# Fitting a helical minibinder to an FHA domain

The surface covered by the binder consisted mostly of loops, with a few strand residues, and mixed exposed hydrophobic side chains with polar and charged ones. It belonged to the target, an FHA domain from Gammaproteobacteria.

Target sequence: MPMLAQLIDDVVANKFLLEKREIVIGRHPNCDIQINDIAVSGKHALIEVEQNQYMEGVLDVFISDNGSTNGTFVNDEKVSGRRRLNNNDVVRVAWNAFTFIDGAESTLEKTAYTLDE

Starting minibinder, 92 residues: SMTEAGFEQMDDYQDALEDYLDDFLEEIREHGGTEEELVLALEAQRLLAELRRRTNQYRRRPNARTRRRFRRALRRFMRVSARLVQAANRSQ

Binder helix 1 lay against target Ile38, Ala39, Phe73 and Trp95, while helix 3 covered target Asn36 to Ile38 and reached Asp9 and Asp10. All structures here, and every gain, loss or tie, were computed rather than measured. Each step was compared with the template, meaning the best design up to that point.

## 1. p.Leu17Lys + p.Met78Thr

The calculation strongly disfavored p.Leu17Lys + p.Met78Thr. Binder Leu17, in helix 1, had rested against target Ile38 and Ala39, whereas Met78, in helix 3, only grazed the surface. The variant could not be placed reliably. A charge beside that hydrophobic patch was a plausible cause, though neither replacement was tested alone.

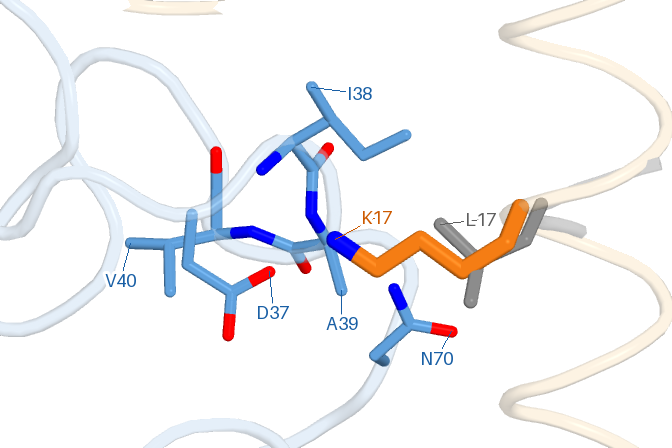
The p.Leu17Lys variant laid onto the template's pose near target Ile38 and Ala39, with the old side chain gray, the new one orange and target residues blue. The close-ups each come from a single predicted structure, whose polar contacts are dashed; some don't hold up in repeat predictions, and the text doesn't count them.

## 2. p.Tyr20Phe + p.Ser81Pro

With p.Tyr20Phe + p.Ser81Pro, the design ranked far lower. Binder Tyr20 had touched target Ile38, and binder Ser81 had hydrogen-bonded to target Asp37 and the Ile38 backbone. No dependable complex emerged. Proline lacks serine's hydroxyl and tends to break helices, so damage to helix 3 seemed likely.

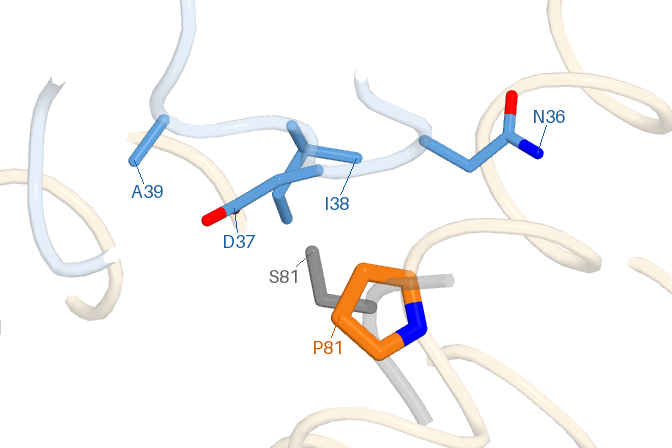
Replacement p.Ser81Pro beside target Asp37 and Ile38.

## 3. p.Tyr13Ile + p.Ser81Phe

The pair p.Tyr13Ile + p.Ser81Phe was predicted to be very harmful. The ring of binder Tyr13, in helix 1, had spanned target Ala39, Ala94 and Trp95; afterwards the binder's position was uncertain. Isoleucine may have been too short to bridge those loops, and phenylalanine too bulky and nonpolar to stand in for serine.

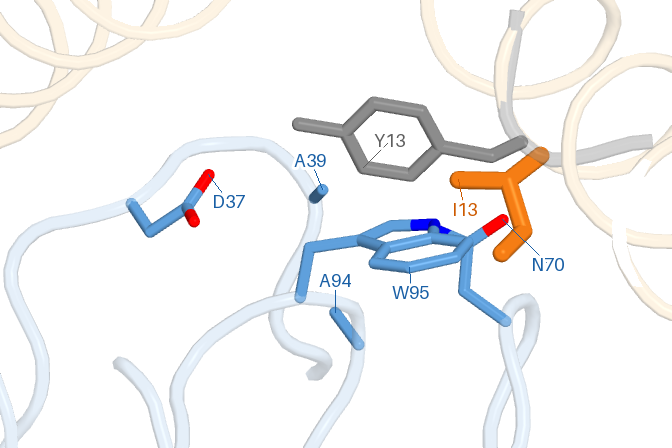
The p.Tyr13Ile variant overlaid on the template's pose, near target Ala39, Ala94 and Trp95.

## 4. p.Val85Thr + p.Gln86Arg

Introducing p.Val85Thr + p.Gln86Arg gave a better predicted binder, which became the template. In helix 3, Val85 had nestled among target Arg27, Asn36, Asp37 and Ile38. Threonine, similarly branched but bearing a hydroxyl, gave up packing against Ile38 and hydrogen-bonded to the Asp37 and Ile38 backbone. Binder Arg86 leaned on target Asn36, which glutamine had scarcely reached. Either change could have helped.

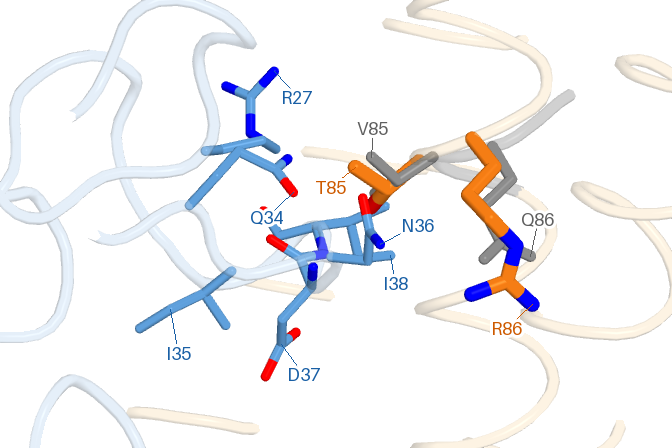
Replacements p.Val85Thr + p.Gln86Arg near target Arg27, Asn36, Asp37 and Ile38.

## 5. p.Gly6Gln + p.Thr85Val

The combination p.Gly6Gln + p.Thr85Val ranked about level with the template and was not kept. In helix 1, Gly6 had skimmed target Trp95, whereas Gln6 hydrogen-bonded to target Asp76. Binder Val85 traded the backbone hydrogen bonds for packing against target Ile38. Binder Gln9 and Leu74 gained contact with target Trp95, while binder Arg86 loosened from target Asn36. Gains and losses may have cancelled.

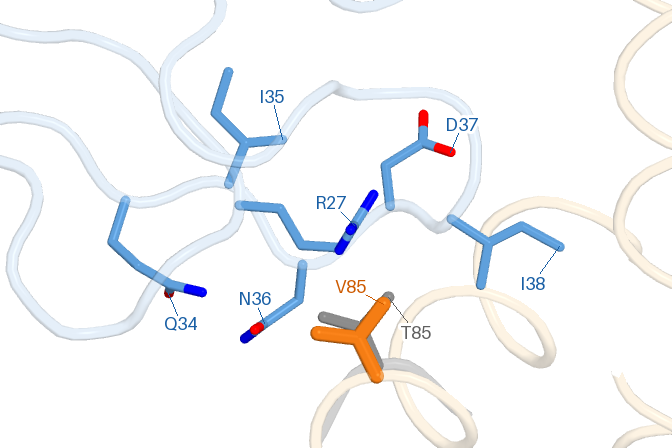
Replacement p.Thr85Val among target Arg27, Asn36, Asp37 and Ile38.

## 6. p.Leu17Ala + p.Asn89Asp

The calculation favored p.Leu17Ala + p.Asn89Asp, and both entered the template. Binder Ala17 still touched target Ile38 but no longer Ala39. In helix 3, Asp89 kept asparagine's contact with target Pro29 and added a hydrogen bond to target Gln34.

Elsewhere, binder Tyr13 gained a hydrogen bond to target Asp37 and binder Met2 reached target Trp95, although binder Thr85 lost its backbone bonds and Arg86 its packing. The smaller alanine may have let helix 1 settle differently, but its share could not be separated from aspartate's.

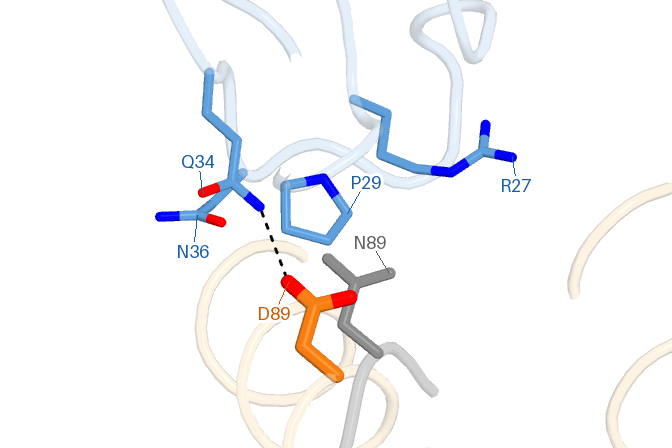
Replacement p.Asn89Asp beside target Pro29 and Gln34.

## 7. p.Gln9Arg + p.Tyr13Trp

Binding was predicted to weaken sharply with p.Gln9Arg + p.Tyr13Trp. Binder Gln9, in helix 1, had lain against target Phe73 and hydrogen-bonded to Arg92, while binder Tyr13 had bonded to target Asp37. The variant found no convincing placement. Arginine may have been repelled by target Arg92, and tryptophan may have overfilled the tyrosine site.

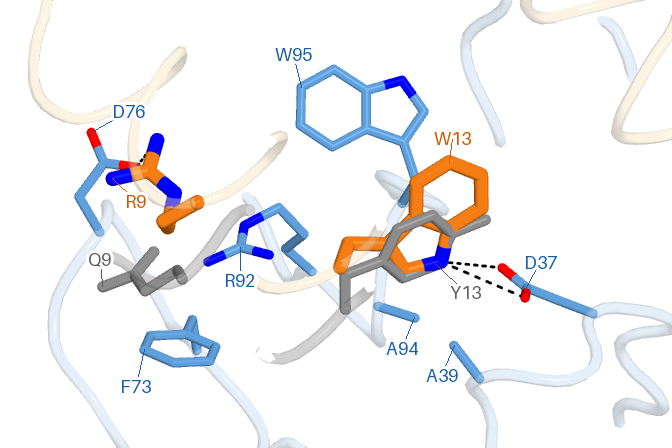
Replacements p.Gln9Arg + p.Tyr13Trp with target Asp37, Phe73, Arg92 and Trp95.

## 8. p.Gln9Asp + p.Met10Tyr

A much poorer predicted binder resulted from p.Gln9Asp + p.Met10Tyr. Binder Met10 had rested on target Trp95, and the new complex was too uncertain to interpret. Despite a suitable charge, aspartate may have been too short to reproduce glutamine's contacts with target Phe73 and Arg92. A rigid ring replacing flexible methionine could also have hurt.

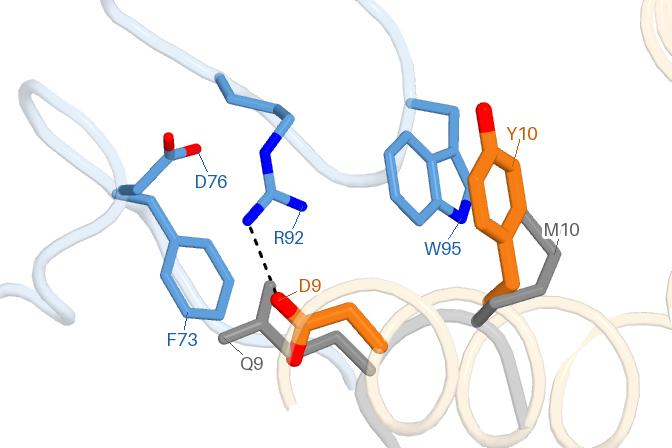
Replacements p.Gln9Asp + p.Met10Tyr near target Phe73, Arg92 and Trp95.

## 9. p.Asp12Leu + p.Arg71Glu

The replacements p.Asp12Leu + p.Arg71Glu were predicted to be harmless but no improvement, so the template stayed. Binder position 12, in helix 1, remained at the fringe near target Asn70. In helix 3, Glu71 lost arginine's salt bridge to target Asp10, while binder Gln9 and Leu74 gained contact with target Trp95. The bridge appeared dispensable, or its loss was offset.

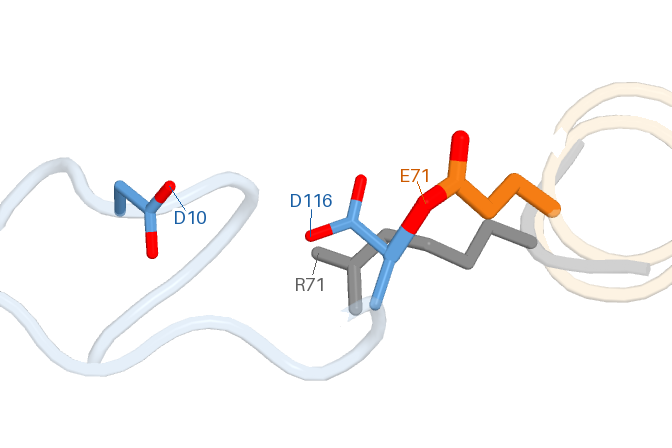
Replacement p.Arg71Glu with target Asp10 and Asp116.

## 10. p.Met10Val + p.Ala16His

The design carrying p.Met10Val + p.Ala16His ranked much lower. Binder Val10 still touched target Trp95. In helix 1, His16 kept alanine's contact with target Ala39, reached Thr69, and hydrogen-bonded to Asn70 and the Ala39 backbone. Binder Met2 and Tyr20 lost hold of target Trp95 and Arg27, respectively, though binder Leu74 and Ser81 gained packing. These contacts did not explain so large a drop.

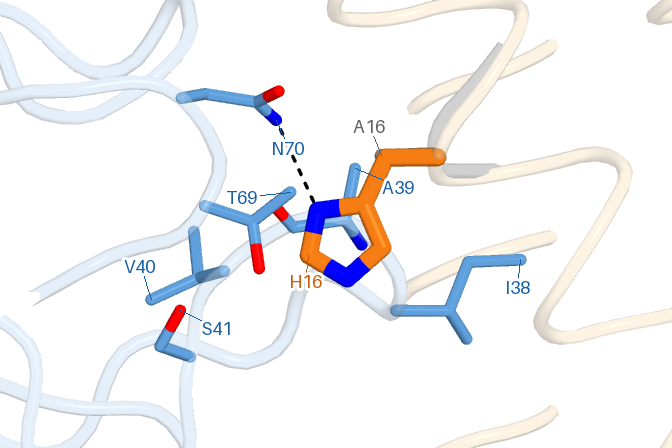
Replacement p.Ala16His among target Ala39, Thr69 and Asn70.

## 11. p.Ala16Leu + p.Ala82Leu

The pair p.Ala16Leu + p.Ala82Leu was heavily disfavored by the calculation. Binder Ala16 had sat against target Ala39, and Ala82, in helix 3, against target Asn36. With leucines there, no trustworthy arrangement was found. Both enlargements at binder position 16 had accompanied steep falls, suggesting limited room, although each came with another replacement.

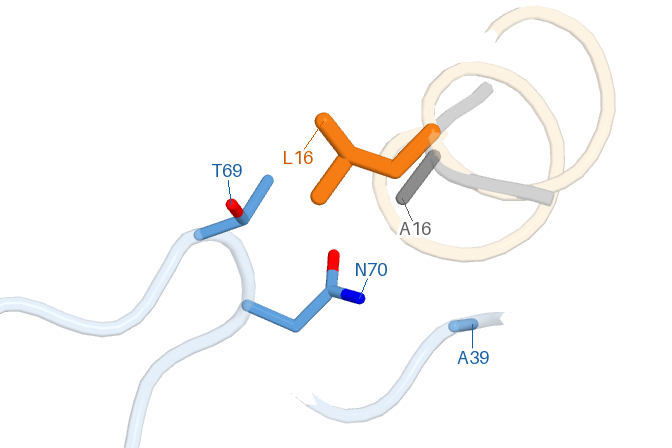
The p.Ala16Leu variant superimposed on the template's pose, near target Ala39, Thr69 and Asn70.

## 12. p.Met10Tyr + p.Tyr20Ile

Together, p.Met10Tyr + p.Tyr20Ile were predicted to weaken binding greatly. Binder Met10 had covered target Trp95, and binder Tyr20, further along helix 1, had touched target Arg27 and Ile38. The variant's placement was unresolved. Isoleucine perhaps lacked the reach and flat face of a ring, but the tyrosine at binder position 10 was also suspect.

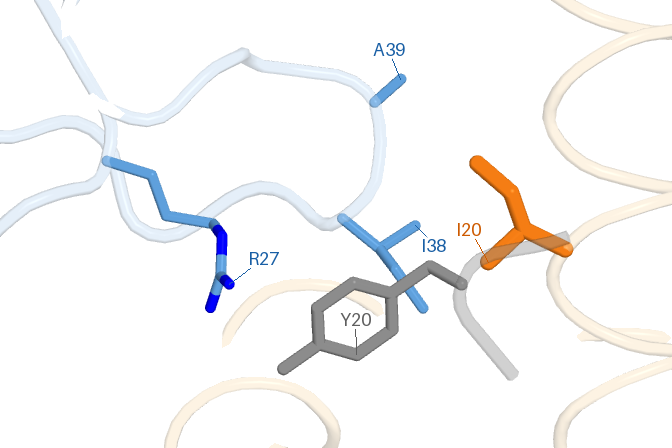
Replacement p.Tyr20Ile beside target Arg27, Ile38 and Ala39.

## 13. p.Gly6Gln + p.Thr85Val

On this template, p.Gly6Gln + p.Thr85Val was predicted to be helpful and was carried forward. Binder Gln6 again supplied a hydrogen bond to target Asp76. Binder Thr85 had been touching only target Arg27 and Asn36; valine added Asp37 and Ile38. Binder Gln9 also gained packing against target Trp95, and binder Ser81 against target Ile38.

The same pair had been neutral in step 5. Since then, threonine had lost its backbone hydrogen bonds, so removing its hydroxyl probably cost less.

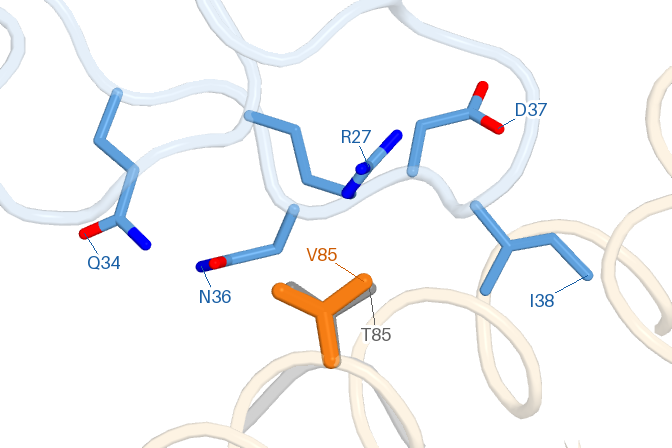
Replacement p.Thr85Val facing target Arg27, Asn36, Asp37 and Ile38.

## 14. p.Gln6Ala + p.Met10Tyr

With p.Gln6Ala + p.Met10Tyr, the design was a poorer predicted binder. Binder Ala6 could not keep the hydrogen bond to target Asp76. Binder Tyr10 maintained contact with target Trp95, but binder Met2 lost it, and the salt bridge from binder Arg71 to target Asp10 disappeared. Every variant replacing Met10 had ranked lower, hinting that its flexibility suited the tryptophan surface, though none isolated it.

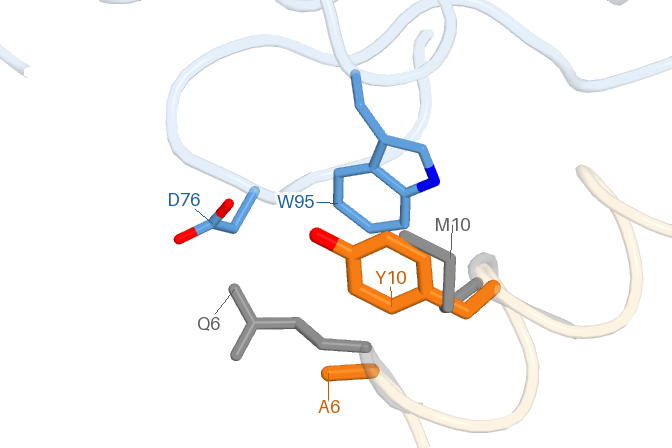
Replacements p.Gln6Ala + p.Met10Tyr near target Asp76 and Trp95.

## 15. p.Gln9Glu + p.Tyr20Phe

Predicted binding was essentially unchanged by p.Gln9Glu + p.Tyr20Phe, and the template was retained. Binder Glu9 preserved packing against target Phe73 and Trp95, lost a backbone hydrogen bond with Trp95, and met Arg92 through a salt bridge. Unlike aspartate, glutamate matched glutamine's length. Binder Phe20 still touched target Arg27 and Ile38, suggesting that the hydroxyl was unnecessary and that proline had been the main problem in step 2.

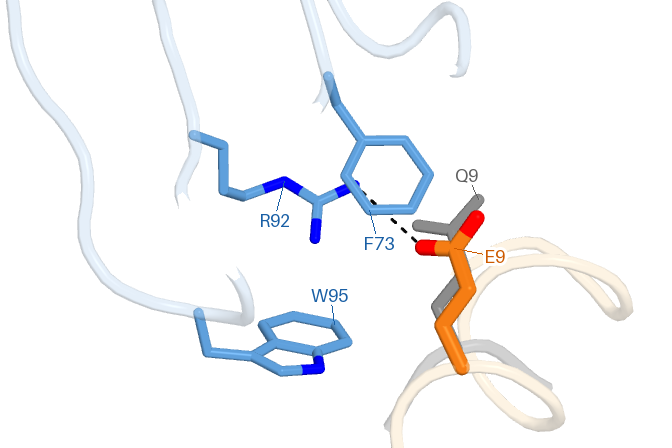
Replacement p.Gln9Glu with target Phe73, Arg92 and Trp95.

## 16. p.Ala82Phe + p.Arg86His

The calculation disfavored p.Ala82Phe + p.Arg86His. Binder Phe82 lay against target Asn36 as alanine had, while binder His86 lost arginine's faint contact with that residue. Crowding at binder position 82 would fit step 11 too, but the contacts did not establish a cause.

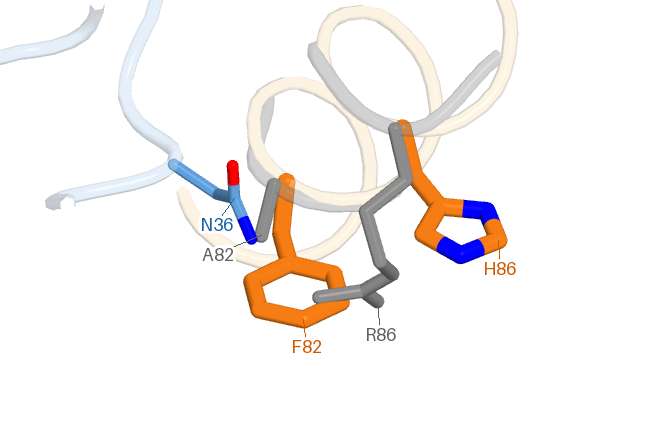
Replacements p.Ala82Phe + p.Arg86His beside target Asn36.

## The resulting design and the target's preferences

The best design came from step 13 and ranked far higher than the start. It carried p.Gly6Gln + p.Leu17Ala + p.Gln86Arg + p.Asn89Asp, with Val85 restored.

Final sequence: SMTEAQFEQMDDYQDAAEDYLDDFLEEIREHGGTEEELVLALEAQRLLAELRRRTNQYRRRPNARTRRRFRRALRRFMRVSARLVRAADRSQ

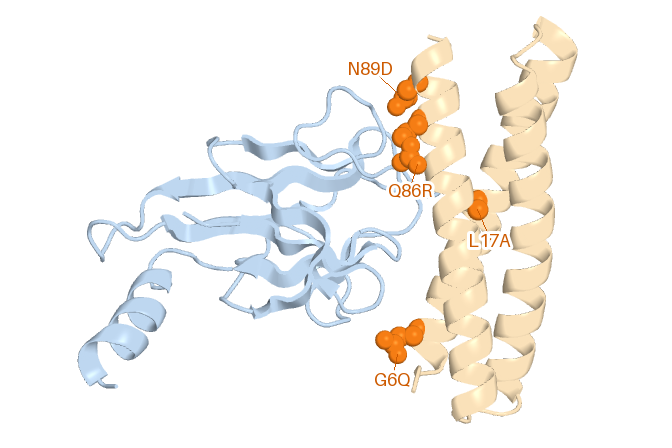
The whole final complex, with the target pale blue, the binder pale orange and side chains differing from the start as orange spheres.

The predictions favored covering two hydrophobic target residues. Ile38 was surrounded by binder Ala17, Tyr20, Leu21, Phe77, Leu84 and Val85, with Ser81 hydrogen-bonding to its backbone. Trp95 was covered by binder Met2, Gln9, Met10 and Tyr13. On the binder, the preferred designs had glutamine or glutamate at 9, flexible methionine at 10, tyrosine at 13, an aromatic ring at 20, and small residues at 16, 17, 81 and 82. Around this core, they paired binder Gln6 with target Asp76 and binder Asp89 with target Gln34.

The predictions argued against bulk at those small binder positions, lysine at 17, proline at 81, arginine or aspartate at 9, and the replacements tried at 10 and 13. Because replacements always came in pairs, each preference remained an inference.